Researcher: This site on a histidine phosphatase family protein from Enterobacterales mixes acidic side chains with greasy ones, across a strand and nearby helices and loops. How does a 63-residue minibinder cover the nonpolar parts while accommodating the charges?

The target sequence is: MDKLEKINMEIILMRHGKPSFTGAPKVSSREMVDWTTQYDLSDTGSDMPPESSRVLARKAQVVISSPLLRALSSLKTLGCEPALIDEVFREADLPLHLIPGVRLSPFYWAGIFRLMWLCGMPCKVESLGMAKMRAARAAGILVNLAREYNGPVLLMGHGIMNRLIARELMLLGWKEHCRPGKGYWNAGTYQFP

The starting binder is: MSTIRVLNLNRPRDRRLLRRLRRQGAPIFSDFEEALRKAYGVKGKLPFPGNRVFVYLRRRAAR

Co-folded model of the target and the binder:
Amino acid sequence: MDKLEKINMEIILMRHGKPSFTGAPKVSSREMVDWTTQYDLSDTGSDMPPESSRVLARKAQVVISSPLLRALSSLKTLGCEPALIDEVFREADLPLHLIPGVRLSPFYWAGIFRLMWLCGMPCKVESLGMAKMRAARAAGILVNLAREYNGPVLLMGHGIMNRLIARELMLLGWKEHCRPGKGYWNAGTYQFP
Amino acid sequence: MSTIRVLNLNRPRDRRLLRRLRRQGAPIFSDFEEALRKAYGVKGKLPFPGNRVFVYLRRRAAR
């Protein structure tokens, strides 16, 4: 019984699959407003998870999701039924800045804006500090669910927010059992000793 | 912040929770797509087995 209870306290933080929206190959910083809006409205189309992600999904006792369409469509692809959907699990906000005279790929813009956000540049959206507070709330919810369901809890979430949640879990004494890779569908696993 | 709780009416625990949440006035939906639209203003499909209801819960977190 003790071994089963320890094994059953596991949290899996999985990143959604690849969104189907692509848009223009290069855009201005001003055009990033429309680009990010379309990206956020996108599902994952026909993108398929690797077998390792399917295995993790099958072992989950309870599944939790971000409300964003790319997370929900990823669960649809995995055939998973979420027990809870909560806005607290949505991606960290991405502040957009006007940088005239340059056209870049949207993903390169996103990288630049994310670095500016990580470096603490003033912005009108959720700051890194505020996102860390939200991640702490999210981690608390996941811990409570892990205790309640006595089995692996899977969150279908997002790259930045999952990283912040993982840090909060480790501050609470959880150990990283499998480190997440980079990219879509990748998952980190966290266990409580 | 907004939460959708998915309750499985085949489970006695979920039936009891539904009764409690109904007494508290929580909006209850039989259609997930409607619940998703109401809670988050998004369009999405996710198949569920029968005997599910979707409870919309509002939490006001400070920014």

Modeller: Every structure and binding outcome here is a computational prediction, not an observation. Each round compares a change to the binder with the incumbent, the best design so far.

Researcher: True or false: Phe48Leu would cost the binder some of its binding.

Modeller: True, predicted binding falls sharply, so the starting design stays. In a binder loop, Phe48 rests against the target's Glu81 and Pro82. Leucine finds no lasting contact, the binder shifts, and its Leu46 and Pro47 leave target Lys76. Being greasy is apparently not enough here.

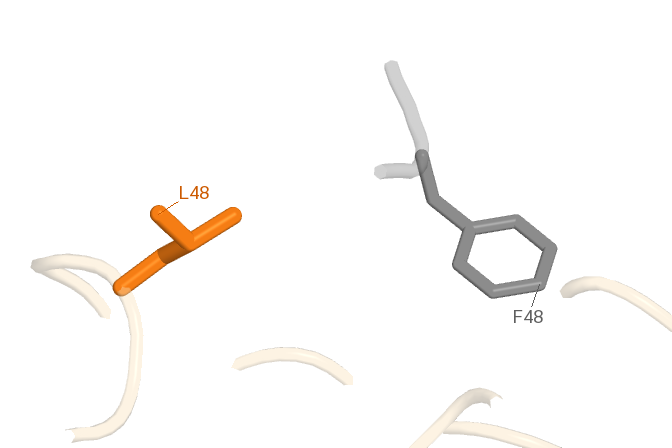
Phe48Leu, with the old binder laid onto the new pose: old side chain gray, new orange, and no target residue (blue in other close-ups) near enough to draw. Dashes in these pictures mark polar contacts in a single prediction; the text follows the consensus of the predictions, so the two can differ.

Researcher: Would you expect Phe48Asn to destabilise the complex?

Modeller: Yes, considerably, in the model, and it is dropped. Small, polar asparagine also loses target Glu81 and Pro82, and the loop slips off as before. A broad ring lying against proline may be what anchors it.

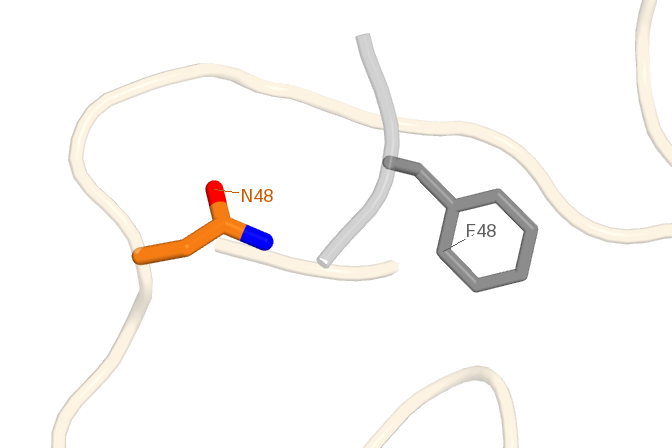
Phe48Asn, with the old binder laid onto the new pose and no target residue close enough to draw.

Researcher: Is binding impaired by Ser2Thr?

Modeller: Not at all; it is predicted to improve, making this the incumbent. Ser2, in the binder's first strand, forms a backbone hydrogen bond with target Glu87, whereas Thr2 only grazes target Asp86. Elsewhere, binder Leu36 gains target Pro67, while binder Met1 loses target Val88 and Arg134. These exchanges don't clearly explain the gain, though threonine's branched side chain generally suits strands.

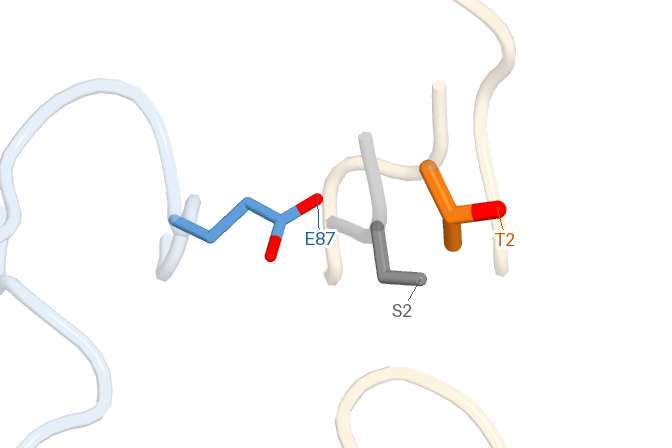
Ser2Thr, shown with target Glu87.

Researcher: With Ile4Tyr, would the binder hold on more firmly?

Modeller: No, far less firmly by prediction, so Ile4 stays. Its backbone hydrogen-bonds to target Ile85, pairing the two proteins' strands. With tyrosine, the model cannot place the binder reliably. The larger ring may disrupt that pairing or the binder's own fold.

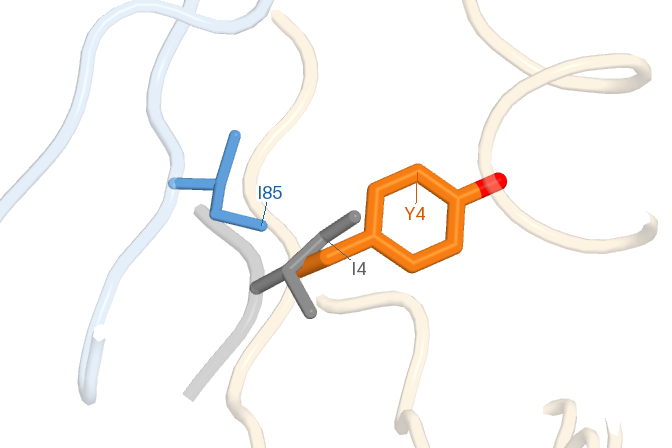
Ile4Tyr, shown with target Ile85.

Researcher: What's the binding verdict on Val6Trp?

Modeller: Unfavorable: much weaker predicted binding, and the incumbent stands. Further along that strand, Val6 nestles against target Pro82 and Ala83 and bonds to the Ala83 backbone. Tryptophan leaves no trustworthy binding arrangement, plausibly because it is too bulky for so close an approach.

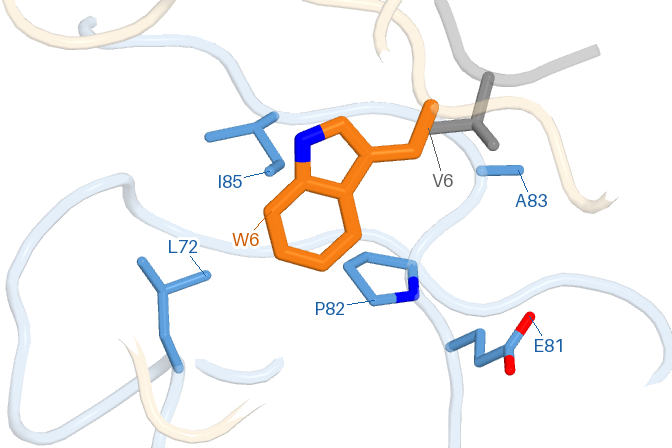
Val6Trp, shown with target Leu72, Glu81, Pro82, Ala83 and Ile85.

Researcher: True or false: Phe48His would weaken binding.

Modeller: True in the model, though less severely than leucine or asparagine did in their rounds. Phe48 stays. Histidine also fails to hold target Glu81 and Pro82, the binder shifts, and its Leu46 loses target Lys76. Together, these substitutions suggest a need for a ring that is both large and nonpolar.

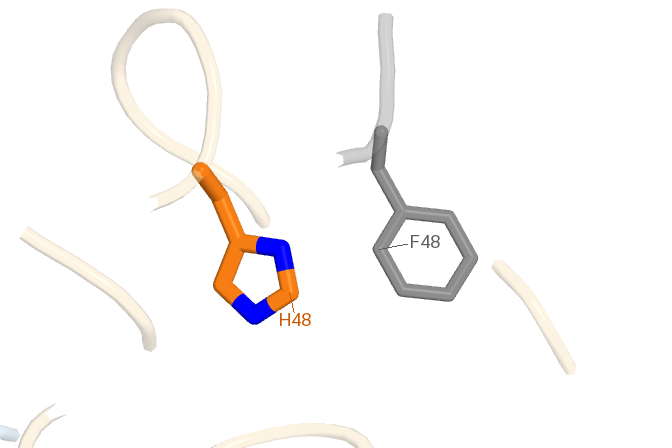
Phe48His, with the old binder laid onto the new pose and no target residue within drawing range.

Researcher: Would you expect Arg5Glu to destabilise the complex?

Modeller: Yes, the predicted loss is large, and it is discarded. From the binder's first strand, Arg5 lies against target Leu84 and hydrogen-bonds to target Tyr149. The shorter glutamate gives up both and merely brushes target Ala83. It may also be repelled by target Glu148, with which Arg5 forms a salt bridge in the starting design.

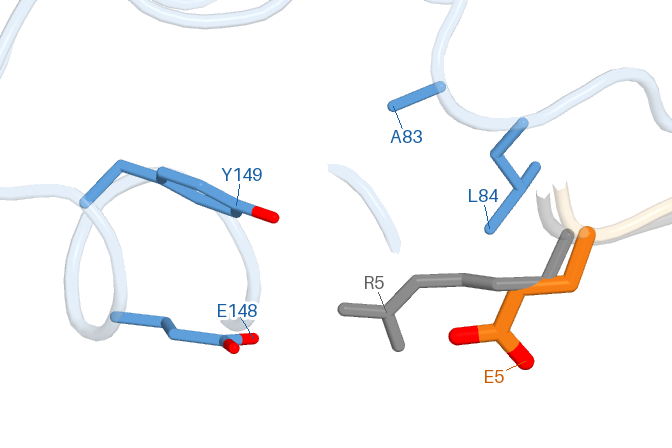
Arg5Glu, shown with target Ala83, Leu84, Glu148 and Tyr149.

Researcher: Is binding impaired by Tyr40Glu?

Modeller: Yes, severely, the model says, so Tyr40 remains. From the binder's second helix it covers target Pro67, Asp86 and Glu87 and hydrogen-bonds to the backbone of target Ile85. With glutamate, no dependable complex emerges. Losing the ring and bringing negative charge toward acidic residues could both contribute.

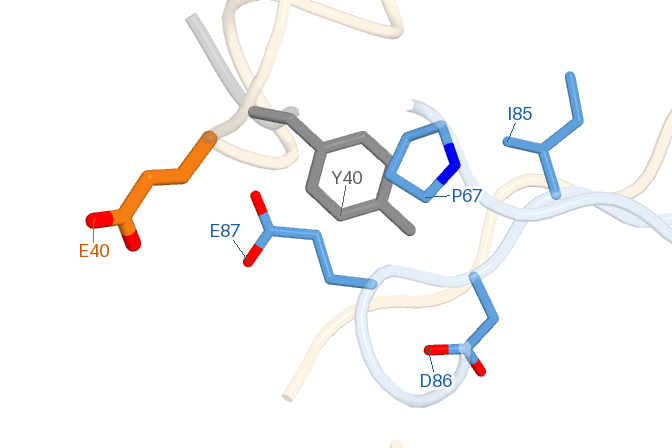
Tyr40Glu, shown with target Pro67, Ile85, Asp86 and Glu87.

Researcher: Would Leu36Val give a firmer hold?

Modeller: No, the predicted hold is weaker, and the incumbent stays. On that same helix, Leu36 reaches target Pro67 and Leu72. Valine only skims Pro67, and binder Pro47 loses target Lys76 too. Valine seems too short to span the gap.

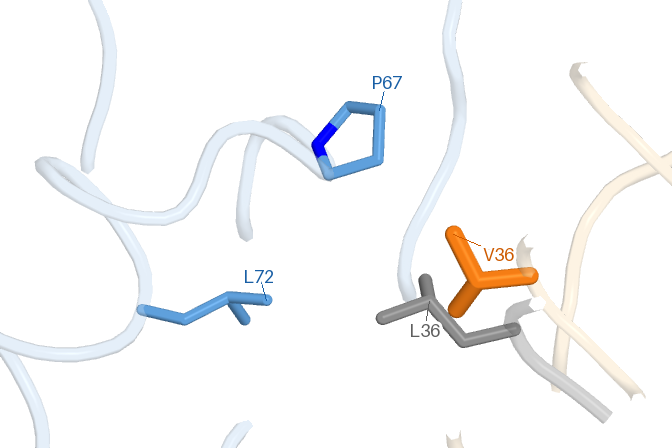
Leu36Val, shown with target Pro67 and Leu72.

Researcher: What's the verdict on Thr3Tyr?

Modeller: Unfavorable: weaker computed binding, so it isn't kept. In the binder's first strand, Thr3 touches target Leu84 and Asp86 and hydrogen-bonds to the latter. Tyrosine still touches both but lacks that bond, while binder Leu36 loses target Pro67. Its bulk may disturb how the binder sits.

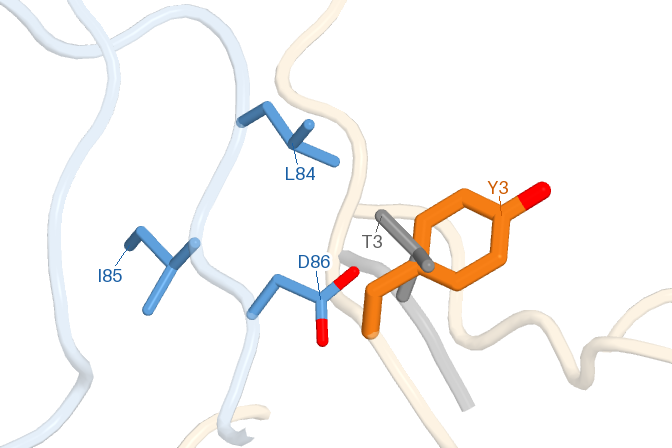
Thr3Tyr, shown with target Leu84, Ile85 and Asp86.

Researcher: True or false: Gly44Phe would cost some binding.

Modeller: False; it gains predicted binding and becomes the incumbent, retaining Thr2. Gly44, in the binder's loop, hardly reaches target Leu69. Phenylalanine spreads across Leu69, Leu72, Ser73 and Lys76 on a target helix, and binder Thr2 gains hydrogen bonds to target Glu87. Covering that largely nonpolar surface probably drives the improvement.

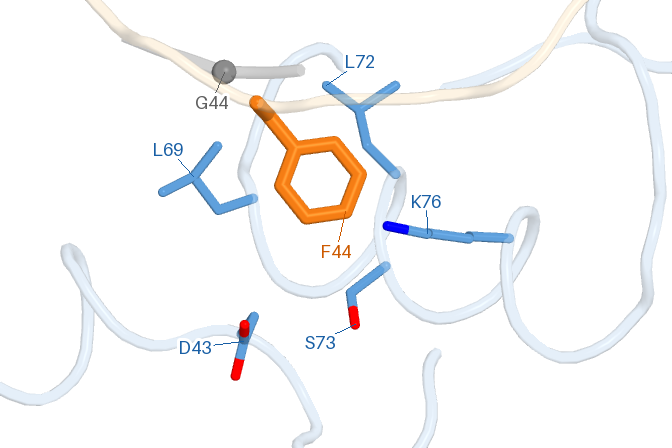
Gly44Phe, shown with target Asp43, Leu69, Leu72, Ser73 and Lys76.

Researcher: Would you expect Pro47Ser to destabilise the complex?

Modeller: No, predicted stability stays about the same, and the incumbent keeps its place. Pro47, in the same loop, leans on target Lys76, while serine makes no persistent contact. That touch seems dispensable, perhaps because binder Phe44 also covers the lysine.

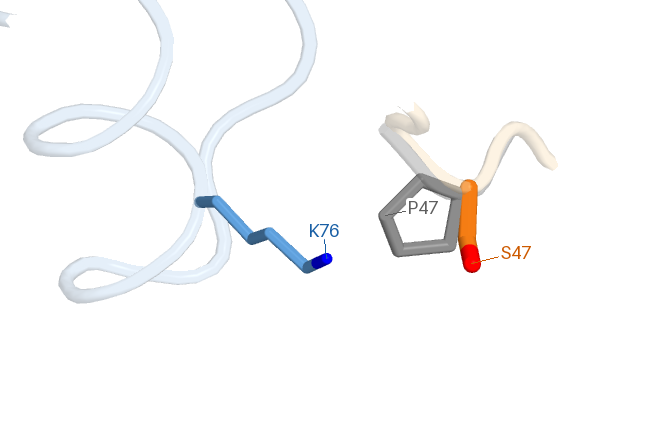
Pro47Ser, shown with target Lys76.

Researcher: Is binding impaired by Arg52Thr?

Modeller: No, it's essentially preserved in the prediction, but without a gain Arg52 stays. From the binder's second strand, it forms a salt bridge with target Glu81. Threonine loses this and adds no stable contact. The pair may be worth little, as is common when water competes for the charges.

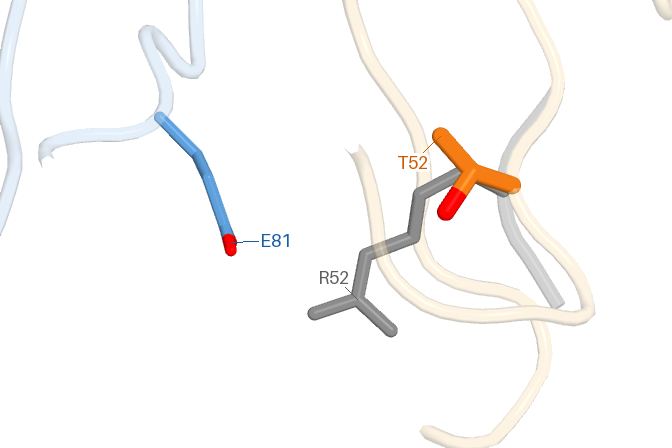
Arg52Thr, shown with target Glu81.

Researcher: Would the binder hold more firmly with Arg52Glu?

Modeller: No, much less firmly according to the model, and it is set aside. The bridge to target Glu81 gives way to a complex that cannot be placed with confidence. Since neutral threonine is tolerated, repulsion between the glutamates is a likelier cause than the missing bridge.

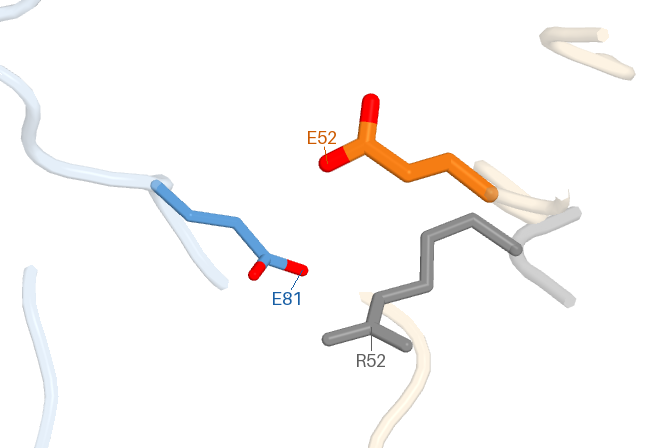
Arg52Glu, with the variant laid onto the earlier design's pose, shown with target Glu81.

Researcher: What's the verdict on Leu36Trp?

Modeller: Unfavorable: predicted binding weakens, so Leu36 stays. In this incumbent it touches target Leu72, and tryptophan adds target Pro67 and Ile85. But binder Tyr40 loses Ile85, binder Val42 loses target Leu69, and binder Thr2 loses a hydrogen bond to target Glu87. The ring may crowd its neighbours. With valine also worse, a medium size seems to fit.

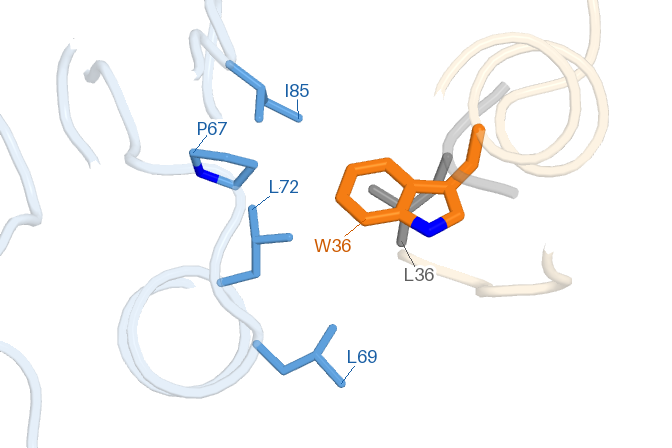
Leu36Trp, shown with target Pro67, Leu69, Leu72 and Ile85.

Researcher: True or false: Thr3Ala would cost some binding.

Modeller: False; computed binding improves, and this becomes the incumbent. Alanine still touches target Asp86 but gives up threonine's hydrogen bond to it and the contact with target Leu84. Binder Tyr40 leaves target Ile85 and gains a hydrogen bond to the backbone of target Glu87. The missing bond at position 3 therefore seems a poor explanation for tyrosine's loss. Size fits both results, with a small side chain perhaps letting the strands settle together.

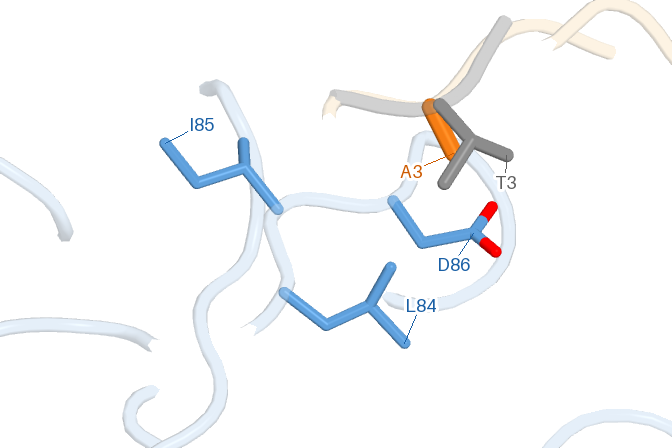
Thr3Ala, shown with target Leu84, Ile85 and Asp86.

Researcher: Which design comes out best overall?

Modeller: The one carrying Ser2Thr, Gly44Phe and Thr3Ala. It is predicted to bind far better than the start, with a confidently modelled interface.

Its sequence is: MTAIRVLNLNRPRDRRLLRRLRRQGAPIFSDFEEALRKAYGVKFKLPFPGNRVFVYLRRRAAR

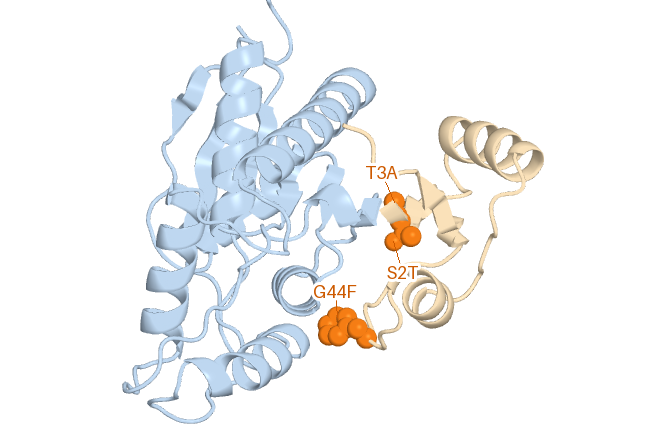
The whole final complex, with the target pale blue, the binder pale orange and the side chains that differ from the start as orange spheres.

Researcher: So what does this target want from a binder?

Modeller: The predictions favor a binder strand paired by backbone hydrogen bonds with target Ala83, Ile85 and Glu87. Along it they prefer threonine at position 2, little alanine at 3, and compact, branched Ile4 and Val6, with long, positive Arg5 lying over target Leu84.

Beside that strand, they favor a medium-sized Leu36 on target Leu72, and Tyr40 offering a ring to target Pro67 and a hydrogen bond to the target backbone. In the binder's loop, they favor phenylalanine at 44, over the target helix from Leu69 to Lys76, and at 48, against target Glu81 and Pro82. Binder Pro47 and Arg52 each tolerate the small polar replacement tried.

The predictions argue against bulky aromatics at binder positions 3, 4, 6 and 36, against shrinking Leu36 or Phe48, and against glutamate at 5, 40 or 52, each of which lies near acidic target residues.